# Interface edits in a helical minibinder against an E2 ubiquitin-conjugating enzyme

Target, a eukaryotic E2 ubiquitin-conjugating enzyme: MTSSSATARKTLSKIACNRLQKELVEWQVNPPAGFKHKVTDNLQRWVIEVNGAAGTLYANETYQLQVDFPEHYPMEAPQVIFLPPAPLHPHIYSNGHICLDILYDSWSPAMTVGSICISILSMLSSSTVKQRPADNDRYVKNCRNGRSPKETRWWFHDDKV

Starting binder, 68 residues: SESERERLAREIMEMEDDIEMQKMLLMILEKMREEEGKGEDGLERQLKEIHKEYKERLAEVKRELAAQ

A model of the two together, with the target as the first chain:
């Protein structure tokens, strides 16, 4: 018997589940300018369309973010990556990983998906060059060995766990 | 006990608030789906299951309070 390929509901704490439902309501009623939540199969994974800001290197470009929520969101940061193709930026790796401290050591439970998105757009908008990080090839190779964004030490935080 | 009764009453109020938020979210998503002419998606199904679970739990907590 072939079981149906129904997506099993991933474990979310009650706090995470309630918080995500409230955030999703806010995204329907008052979405952040320049972003669009795209419907997915479950509450634990969001896909967000990101429109590059006018007057920046990314004007008229559209990208996709994938946000995966841990069981104890918002006490733990979500995993946030760009889906292919990732924007060319000195803090965005070719595999979509984002070098931004609020996603790691500077995470605060007061942050929301909306504030993450605004911070990422601000990071994109501030760049004067379109290029990969200098260590892109080494970093991406290390990730193929099974490391995740949460397990990766960043240069500006390399003295942390 | 009175302390247990108060705890259960607070839990009921919180769950009723959560259930009302869930109703609003489901209404919004259903309206969007109908306007786009699409069938129910996986997210909407998941949220309906969560909503059903909350209503069942609320009924349990109300029965527990009545037994105090």
């Amino acid at each position: 018997m072939t079981s149906s390929s129904a997506t099993a509901r991933k474990t979310l704490s009650k706090i995470a589940c309630n918080r995500l439902q409230k955030e999703l309501v806010e995204w329907q009623v008052n979405p952040p300018a320049g972003f669009k939540h795209k419907v997915t199969d479950n509450l634990q994974r969001w896909v967000i369309e990101v429109n590059g800001a006018a007057g920046t290197l990314y004007a008229n470009e559209t990208y996709q973010l994938q946000v995966d929520f841990p069981e104890h969101y918002p006490m733990e940061a979500p995993q946030v990556i760009f889906l292919p193709p990732a924007p060319l930026h000195p803090h965005i790796y070719s595999n979509g990983h984002i070098c931004l401290d609020i996603l790691y050591d500077s995470w605060s439970p007061a942050m929301t998906v909306g504030s993450i998105c605004i911070s990422i757009l601000s990071m994109l908008s501030s760049s004067t060059v379109k290029q990969r990080p200098a260590d892109n090839d080494r970093y991406v190779k290390n990730c193929r060995n099974g490391r995740s964004p949460k397990e990766t030490r960043w240069w500006f935080h390399d003295d942390k766990v | 006990s009175e302390s247990e009764r108060e705890r259960l009453a607070r839990e009921i109020m919180e769950m009723e608030d959560d259930i009302e938020m869930q109703k609003m979210l489901l209404m919004i998503l259903e309206k969007m789906r109908e306007e786009e002419g699409k069938g129910e998606d996986g997210l909407e199904r998941q949220l309906k299951e969560i909503h059903k679970e909350y209503k069942e739990r609320l009924a349990e907590v109300k029965r527990e309070l009545a037994a105090q």

The site ran along a target helix, from Lys14 to Val29, and included loop residues Ser5 to Lys10 and Val39 to Leu43, along with strand residue His37. At the start, binder helix 1 met the target helix through Asp18, Met21, Leu25 and Ile28, while binder helix 2 contributed Leu43, Gln46, Leu47, Ile50, Glu53 and Tyr54.

All structures and outcomes described here were computed predictions, not laboratory measurements. Each mutant was made from and compared with the best design so far, called the parent sequence.

## I28L/D41A

Carrying I28L/D41A, the binder was predicted to interact with the target far more weakly than the parent sequence did. Binder Ile28 had rested against target Gln28, and Asp41, in the binder's loop, had grazed target Val39. The mutant could not be placed reliably, and the effects of the two edits could not be separated.

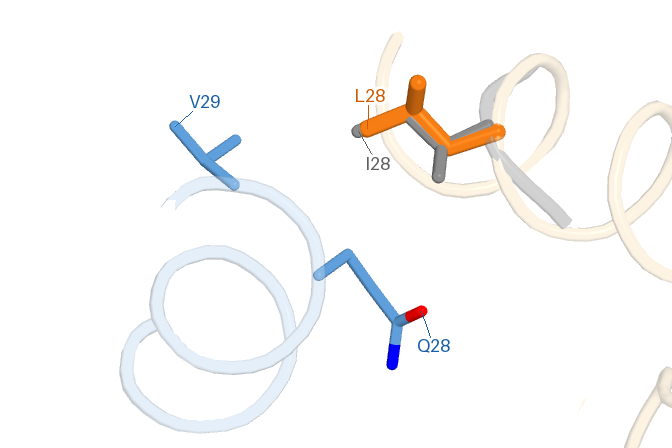
I28L overlaid on the parent's pose, with the old side chain in gray, the new one in orange, and target Gln28 and Val29 in blue. In every panel, a dashed line is a polar contact in that particular model; the text counts only contacts that most of the models share.

## M24Y/I50F

The M24Y/I50F mutant's modelled grip on the target was much looser than before. Binder Met24, on helix 1, had only brushed target Val25, whereas Ile50, on helix 2, had packed against target Arg9 and Cys17. No dependable binding mode emerged. Either aromatic ring may have crowded the interface, but neither was tested alone.

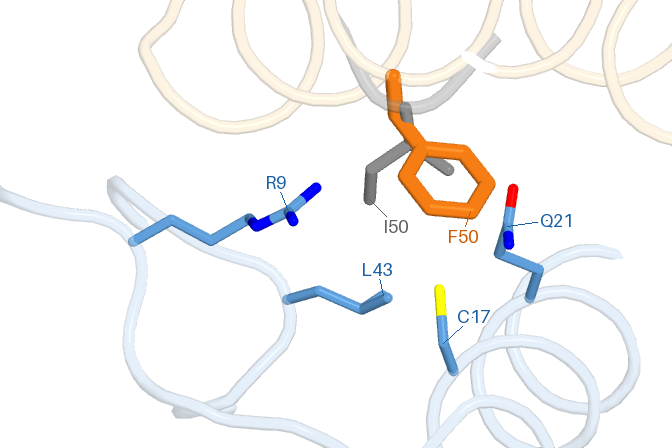
I50F overlaid on the parent's pose, with target Arg9, Cys17, Gln21 and Leu43.

## L43Y

Incorporating L43Y sharply reduced predicted affinity. Binder Leu43 had lain against target Asn42 and Leu43 and shared a backbone hydrogen bond with target Asp41. The mutant's placement was uncertain, perhaps because tyrosine was too large to fit where the two backbones came so close.

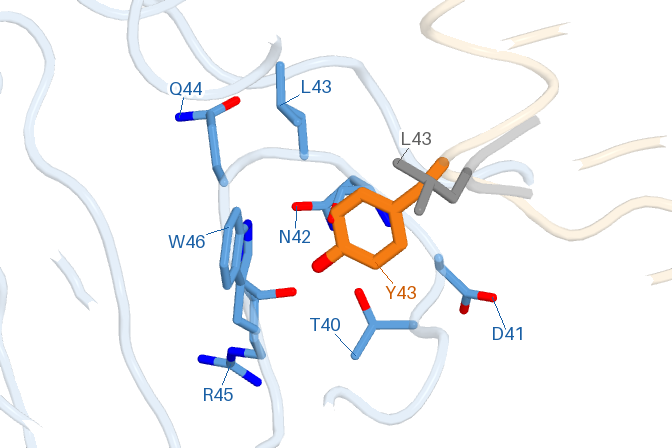
L43Y overlaid on the parent's pose, with target Thr40 through Trp46.

## Q46R

With Q46R, the binder formed a predicted interaction that roughly matched that of the parent sequence. Binder Gln46 had contacted target Asn42 and Leu43, hydrogen-bonding to the latter's backbone. The arginine instead lay against target Val29 in a different binding pose. This rearrangement offered no clear advantage, and the edit was not kept.

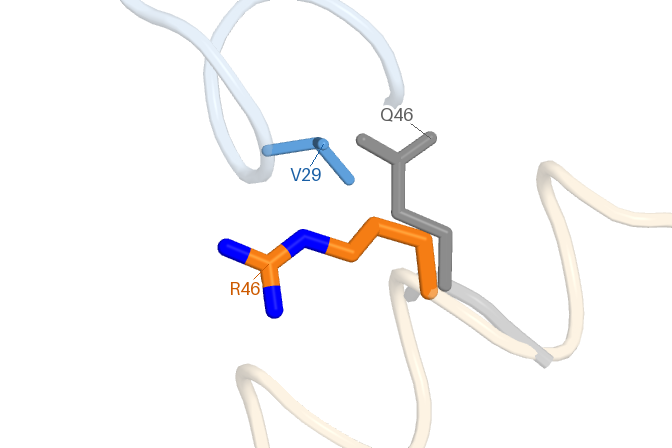
Q46R beside target Val29, with the parent overlaid on the mutant's pose.

## D41L

The D41L mutant's computed grip was neither clearly tighter nor looser than before. The leucine gave up binder Asp41's marginal contact with target Val39 and found no steady partner. Elsewhere, binder Gln22 gained a hydrogen bond to target Gln21, while binder Met21 lost its packing against target Val25. These shifts may have offset each other, and the parent sequence was retained.

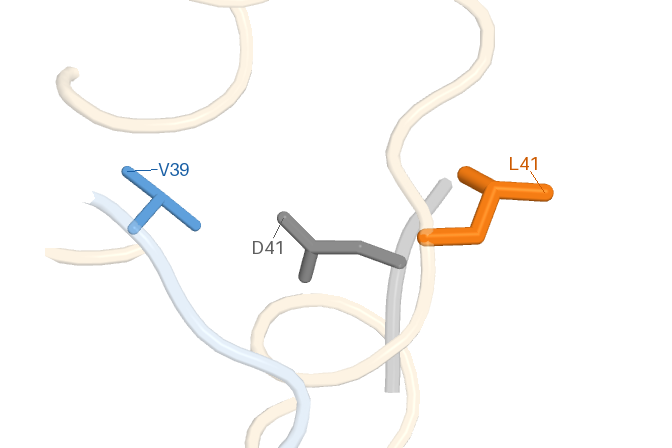
D41L with target Val39.

## L47Y

Introducing L47Y greatly lowered the expected affinity. Binder Leu47, on helix 2, had touched both Gln21 in the target helix and Leu43 in the target loop. No reliable complex was obtained with tyrosine, suggesting that this junction did not accommodate a large, hydroxyl-bearing ring.

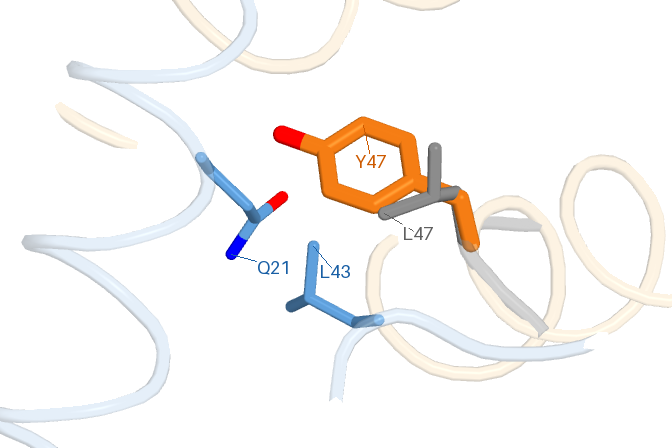
L47Y overlaid on the parent's pose, with target Gln21 and Leu43.

## E36A

Carrying E36A, the binder had a far weaker modelled interaction than the parent sequence. Binder Glu36, on helix 1, had made no persistent contact with the target, yet the mutant lacked a well-defined pose. The contacts did not explain this result.

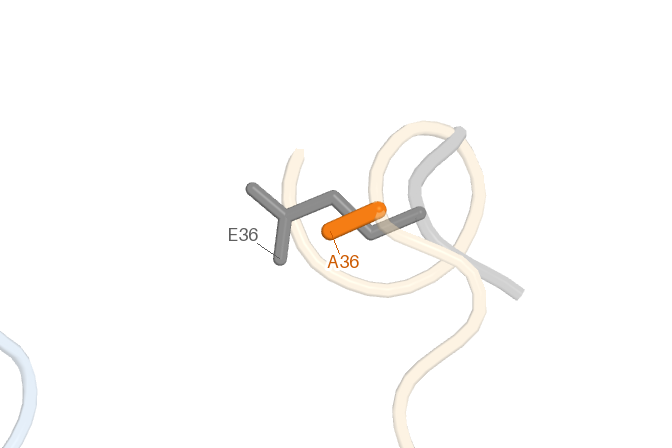
E36A overlaid on the parent's pose, with no target residue near enough to draw.

## L47S

The L47S mutant's predicted hold on the target was much looser than before. Serine removed most of the nonpolar surface that binder Leu47 had presented to target Gln21 and Leu43, and the binder could not be positioned with confidence. Taken with L47Y, this suggested a need for a medium-sized hydrophobic side chain.

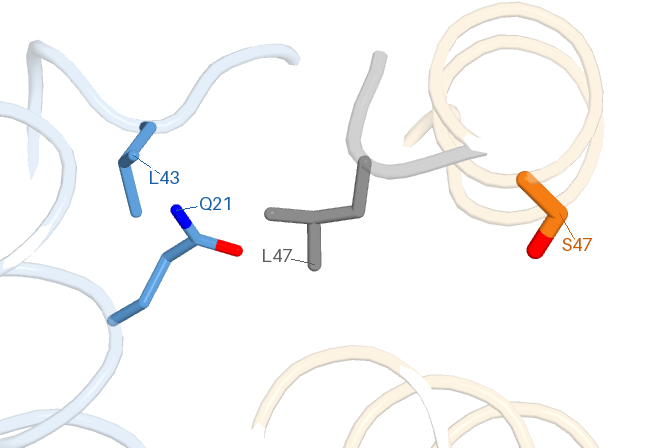
L47S overlaid on the parent's pose, with target Gln21 and Leu43.

## D18Y

Incorporating D18Y caused a large drop in computed affinity. Binder Asp18, on helix 1, had formed a hydrogen bond with target Asn18, and the mutant had no convincing pose. A short carboxylate readily accepts a hydrogen bond from an amide, and the bulkier tyrosine probably could not reproduce that geometry.

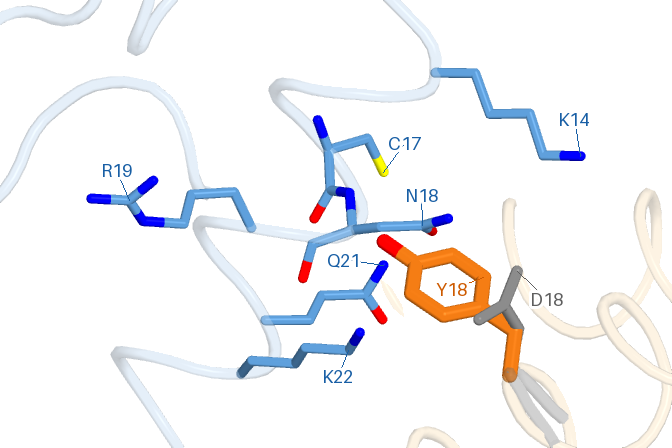
D18Y overlaid on the parent's pose, with target residues including Lys14, Asn18 and Lys22.

## D41S

With D41S, the binder formed a stronger predicted interaction than the parent sequence did. The loop serine made only light contact with target Val39 and Thr40, but nearby binder Leu43 gained a second backbone hydrogen bond, to target Thr40. Leucine had also removed the charge at binder position 41, without benefit, so serine's small size or polarity may have let the backbones settle together. The edit was carried forward.

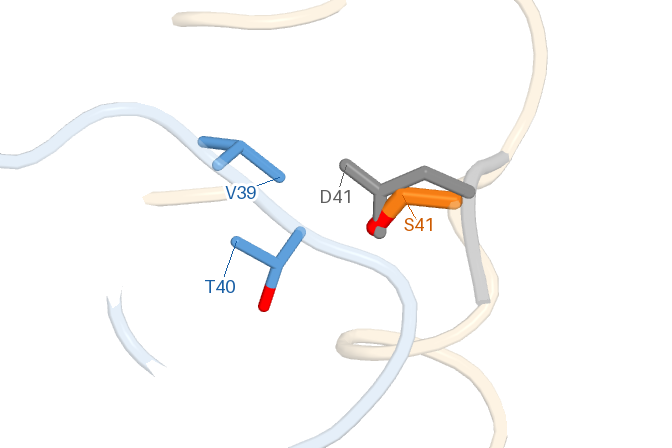
D41S with target Val39 and Thr40.

## R57E

The R57E mutant's modelled grip was tighter than before. Binder Arg57, on helix 2, had held a positive charge close to target Lys14, whereas glutamate formed a salt bridge with that lysine. Exchanging repulsion for attraction was the likely source of the gain, and R57E joined D41S in the parent sequence.

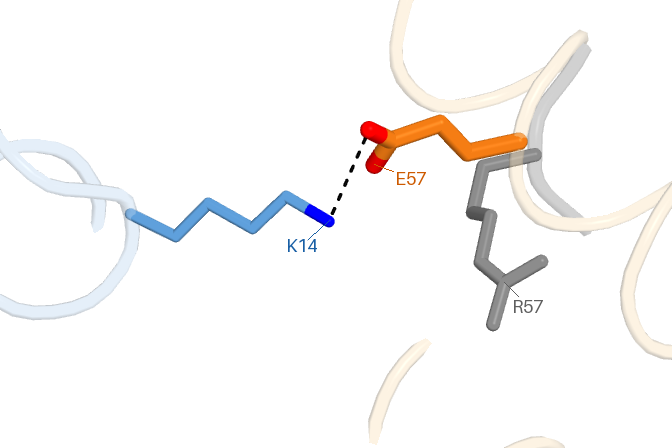
R57E with target Lys14.

## L43K/I50K

Introducing L43K/I50K reduced predicted affinity. Binder Leu43 had engaged the target loop from Val39 to Leu43, and binder Ile50 had rested on target Cys17. The mutant adopted another pose, in which its Lys43 formed a salt bridge with target Glu26 and its Lys50 met target Val29. The new ion pair apparently did not compensate for the original packing and backbone bonds.

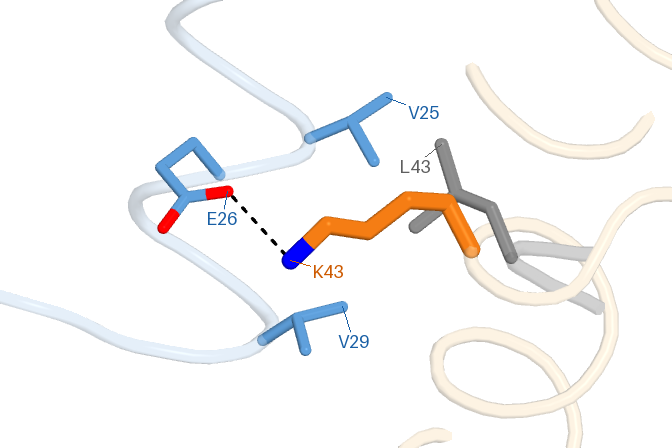
L43K with target Val25, Glu26 and Val29, the parent overlaid on the mutant's pose.

## L47F

Carrying L47F, the binder was expected to interact far more weakly than the parent sequence. Binder Leu47 had again contacted target Gln21 and Leu43, and phenylalanine left the pose unresolved. Because this ring is nonpolar, hydrophobicity alone seemed insufficient, and leucine's size and branched shape probably mattered too.

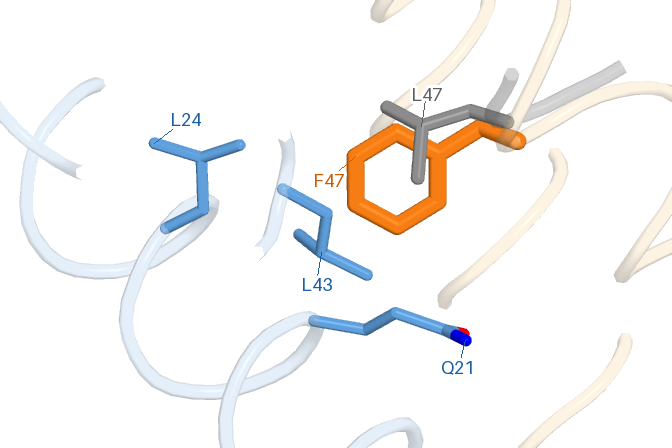
L47F with target Gln21, Leu24 and Leu43.

## M15L/M32K

The M15L/M32K mutant's computed hold was tighter than before. On binder helix 1, Met32 had only skimmed target Gln28, whereas Lys32 hydrogen-bonded to both its side chain and its backbone. Binder Leu15 lightly touched target Lys14, where the methionine had lacked a steady contact. In addition, binder Gln22 gained packing and a hydrogen bond with target Gln21, and binder Leu29 settled against target Gln28, although binder Gln46 stopped packing against target Leu43.

Lysine's long, hydrogen-donating side chain plausibly suited the carbonyl groups of target Gln28, but neither edit was tested alone. Both were carried forward.

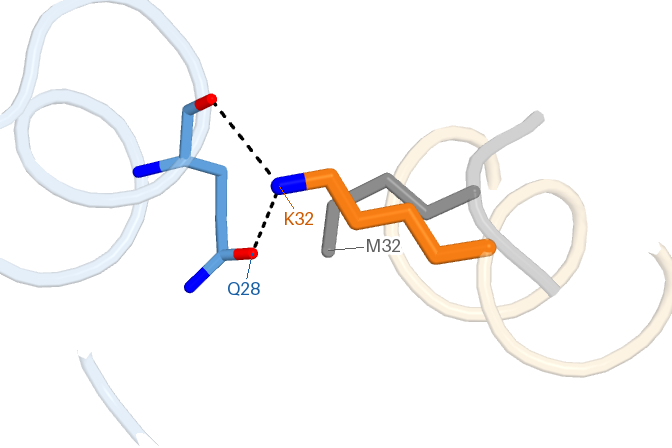
M32K with target Gln28.

## L43W/L47H

Incorporating L43W/L47H severely reduced modelled affinity. Between them, the two binder leucines had contacted target Gln21 and the target loop from Val39 to Leu43. With rings at both positions, no trustworthy pose remained. The loss could not be divided between the edits, though it agreed with the earlier aromatic replacements.

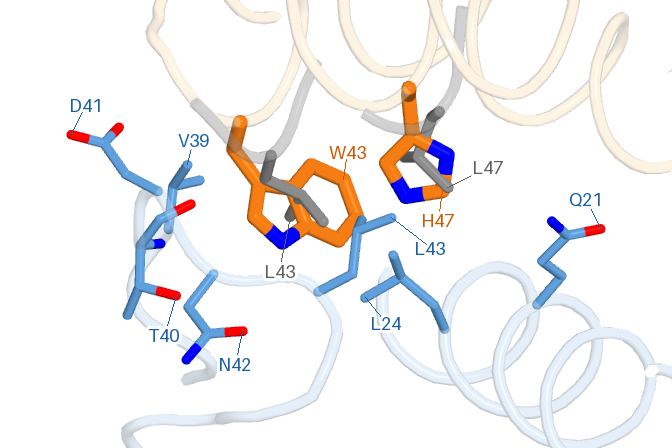
L43W/L47H with target Gln21, Leu24 and Val39 through Leu43.

## L43K

With L43K alone, the binder's predicted interaction was far weaker than that of the parent sequence. Binder Leu43 had nestled against target Val39, Asn42 and Leu43, with backbone bonds to target Thr40 and Asp41. The mutant could not be placed reliably, possibly because burying a charge against this partly nonpolar patch was costly.

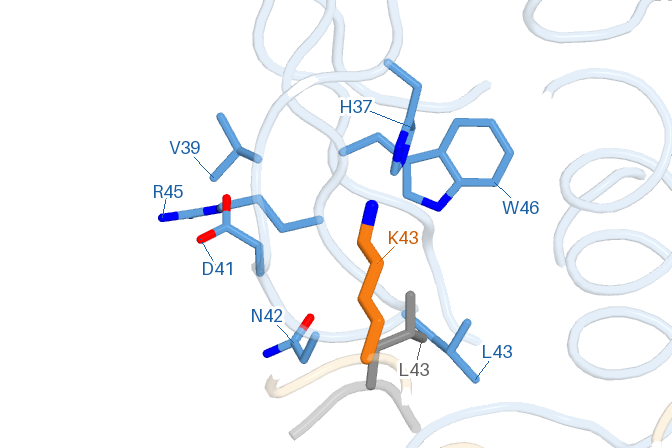
L43K with target residues including His37, Val39, Asn42 and Leu43.

## M21S/Y54N

The M21S/Y54N mutant's expected grip was much looser than before. Binder Met21 had packed against target Gln21 and Val25, and binder Tyr54 against target Lys14 and Asn18, with a hydrogen bond to the latter. The serine merely grazed target Lys22 and Val25, as the asparagine did target Lys14 and Asn18. Binder Gln46 and Glu53 also lost their contacts with target Ala8.

Binder Asp17 and Asp18 gained salt bridges to target Lys22, and binder Met24 gained packing against target Val25, but these apparently could not make up for shortening two large side chains.

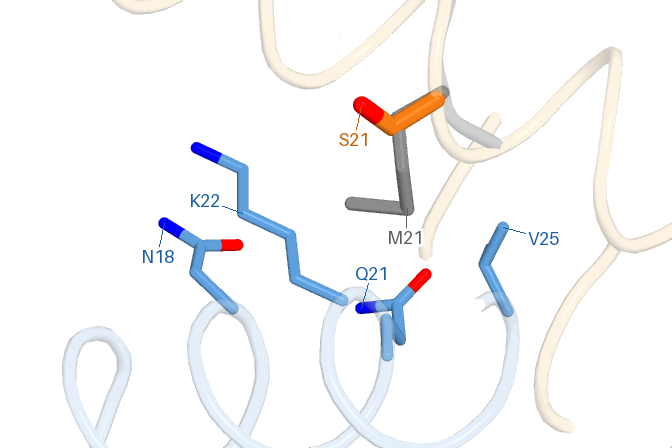
M21S with target Asn18, Gln21, Lys22 and Val25.

## K32S/S41M

Introducing K32S/S41M lowered computed affinity. Binder Ser32 lost both hydrogen bonds to target Gln28, presumably for lack of reach, while binder Met41 packed against target Val39, which the serine had only brushed. Binder Gln46, Ile50 and Glu53 each lost a contact with target Ala8. Either edit could have been responsible.

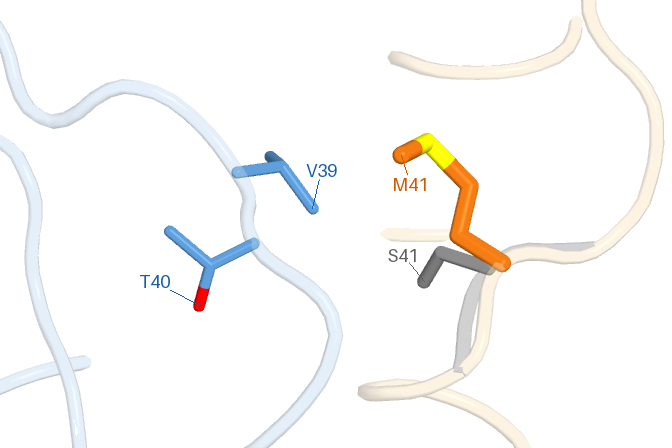
S41M with target Val39 and Thr40.

## L29N

Carrying L29N, the binder formed a far weaker predicted interaction than the parent sequence. On binder helix 1, asparagine replaced leucine's packing against target Gln28 with a hydrogen bond. Binder Gln46 regained packing against target Leu43 but lost its bond to the backbone of target Ala8, and binder Leu43 and Leu47 lost packing against target Val39 and Leu43, respectively. Leu29 may therefore have helped to seat the whole binder.

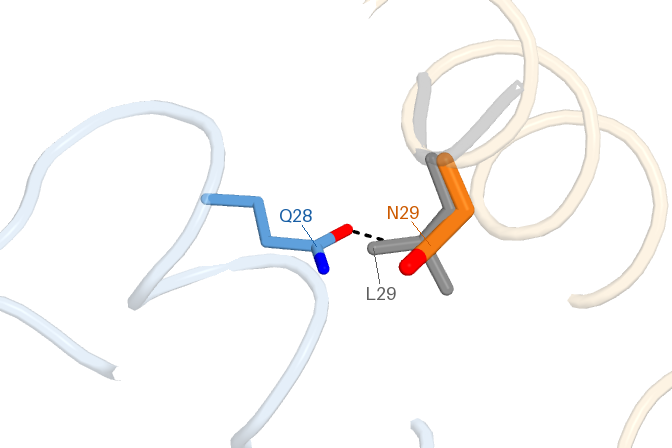
L29N with target Gln28.

## Final design

The best design carried M15L/M32K/D41S/R57E. It was predicted to bind far more strongly than the starting binder, and its interface was modelled with confidence.

Final sequence: SESERERLAREIMELEDDIEMQKMLLMILEKKREEEGKGESGLERQLKEIHKEYKEELAEVKRELAAQ

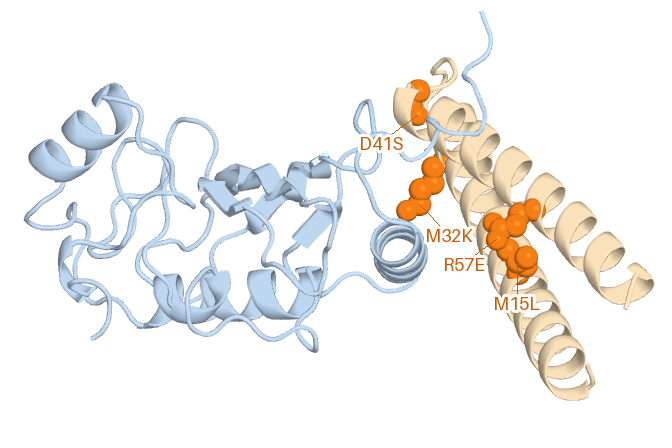
The final complex, with the target in pale blue, the binder in pale orange and side chains that differ from the start as orange spheres.

## What the target wants from a binder

The predictions favored leucines at binder positions 43 and 47, packed where the target's Val39 to Leu43 loop met its helix. Along that helix, binder Met21, Leu25, Ile28 and Leu29 supplied nonpolar surface to target Gln21, Leu24, Val25 and Gln28. Binder Ile50 covered target Ala8, Arg9 and Cys17, and binder Tyr54 covered target Lys14 and Asn18. Of these binder positions, only 29, 43 and 47 were tested singly.

Around this core, the predictions favored a small polar serine at binder position 41 and a glutamate at 57, opposite target Lys14. The best design also directed hydrogen bonds from binder Lys32 to target Gln28, from binder Gln22 to target Gln21, and from binder Gln46 and Glu53 to the backbone of the target's loops.

The binder changes to avoid, as modelled, were rings at positions 43 and 47, lysine at 43, small polar residues at 29 and 47, arginine at 57, tyrosine at 18, joint shortening of 21 and 54 and, for reasons the contacts did not reveal, alanine at 36. New hydrogen bonds and salt bridges accompanied better predicted binding only when the hydrophobic packing stayed in place.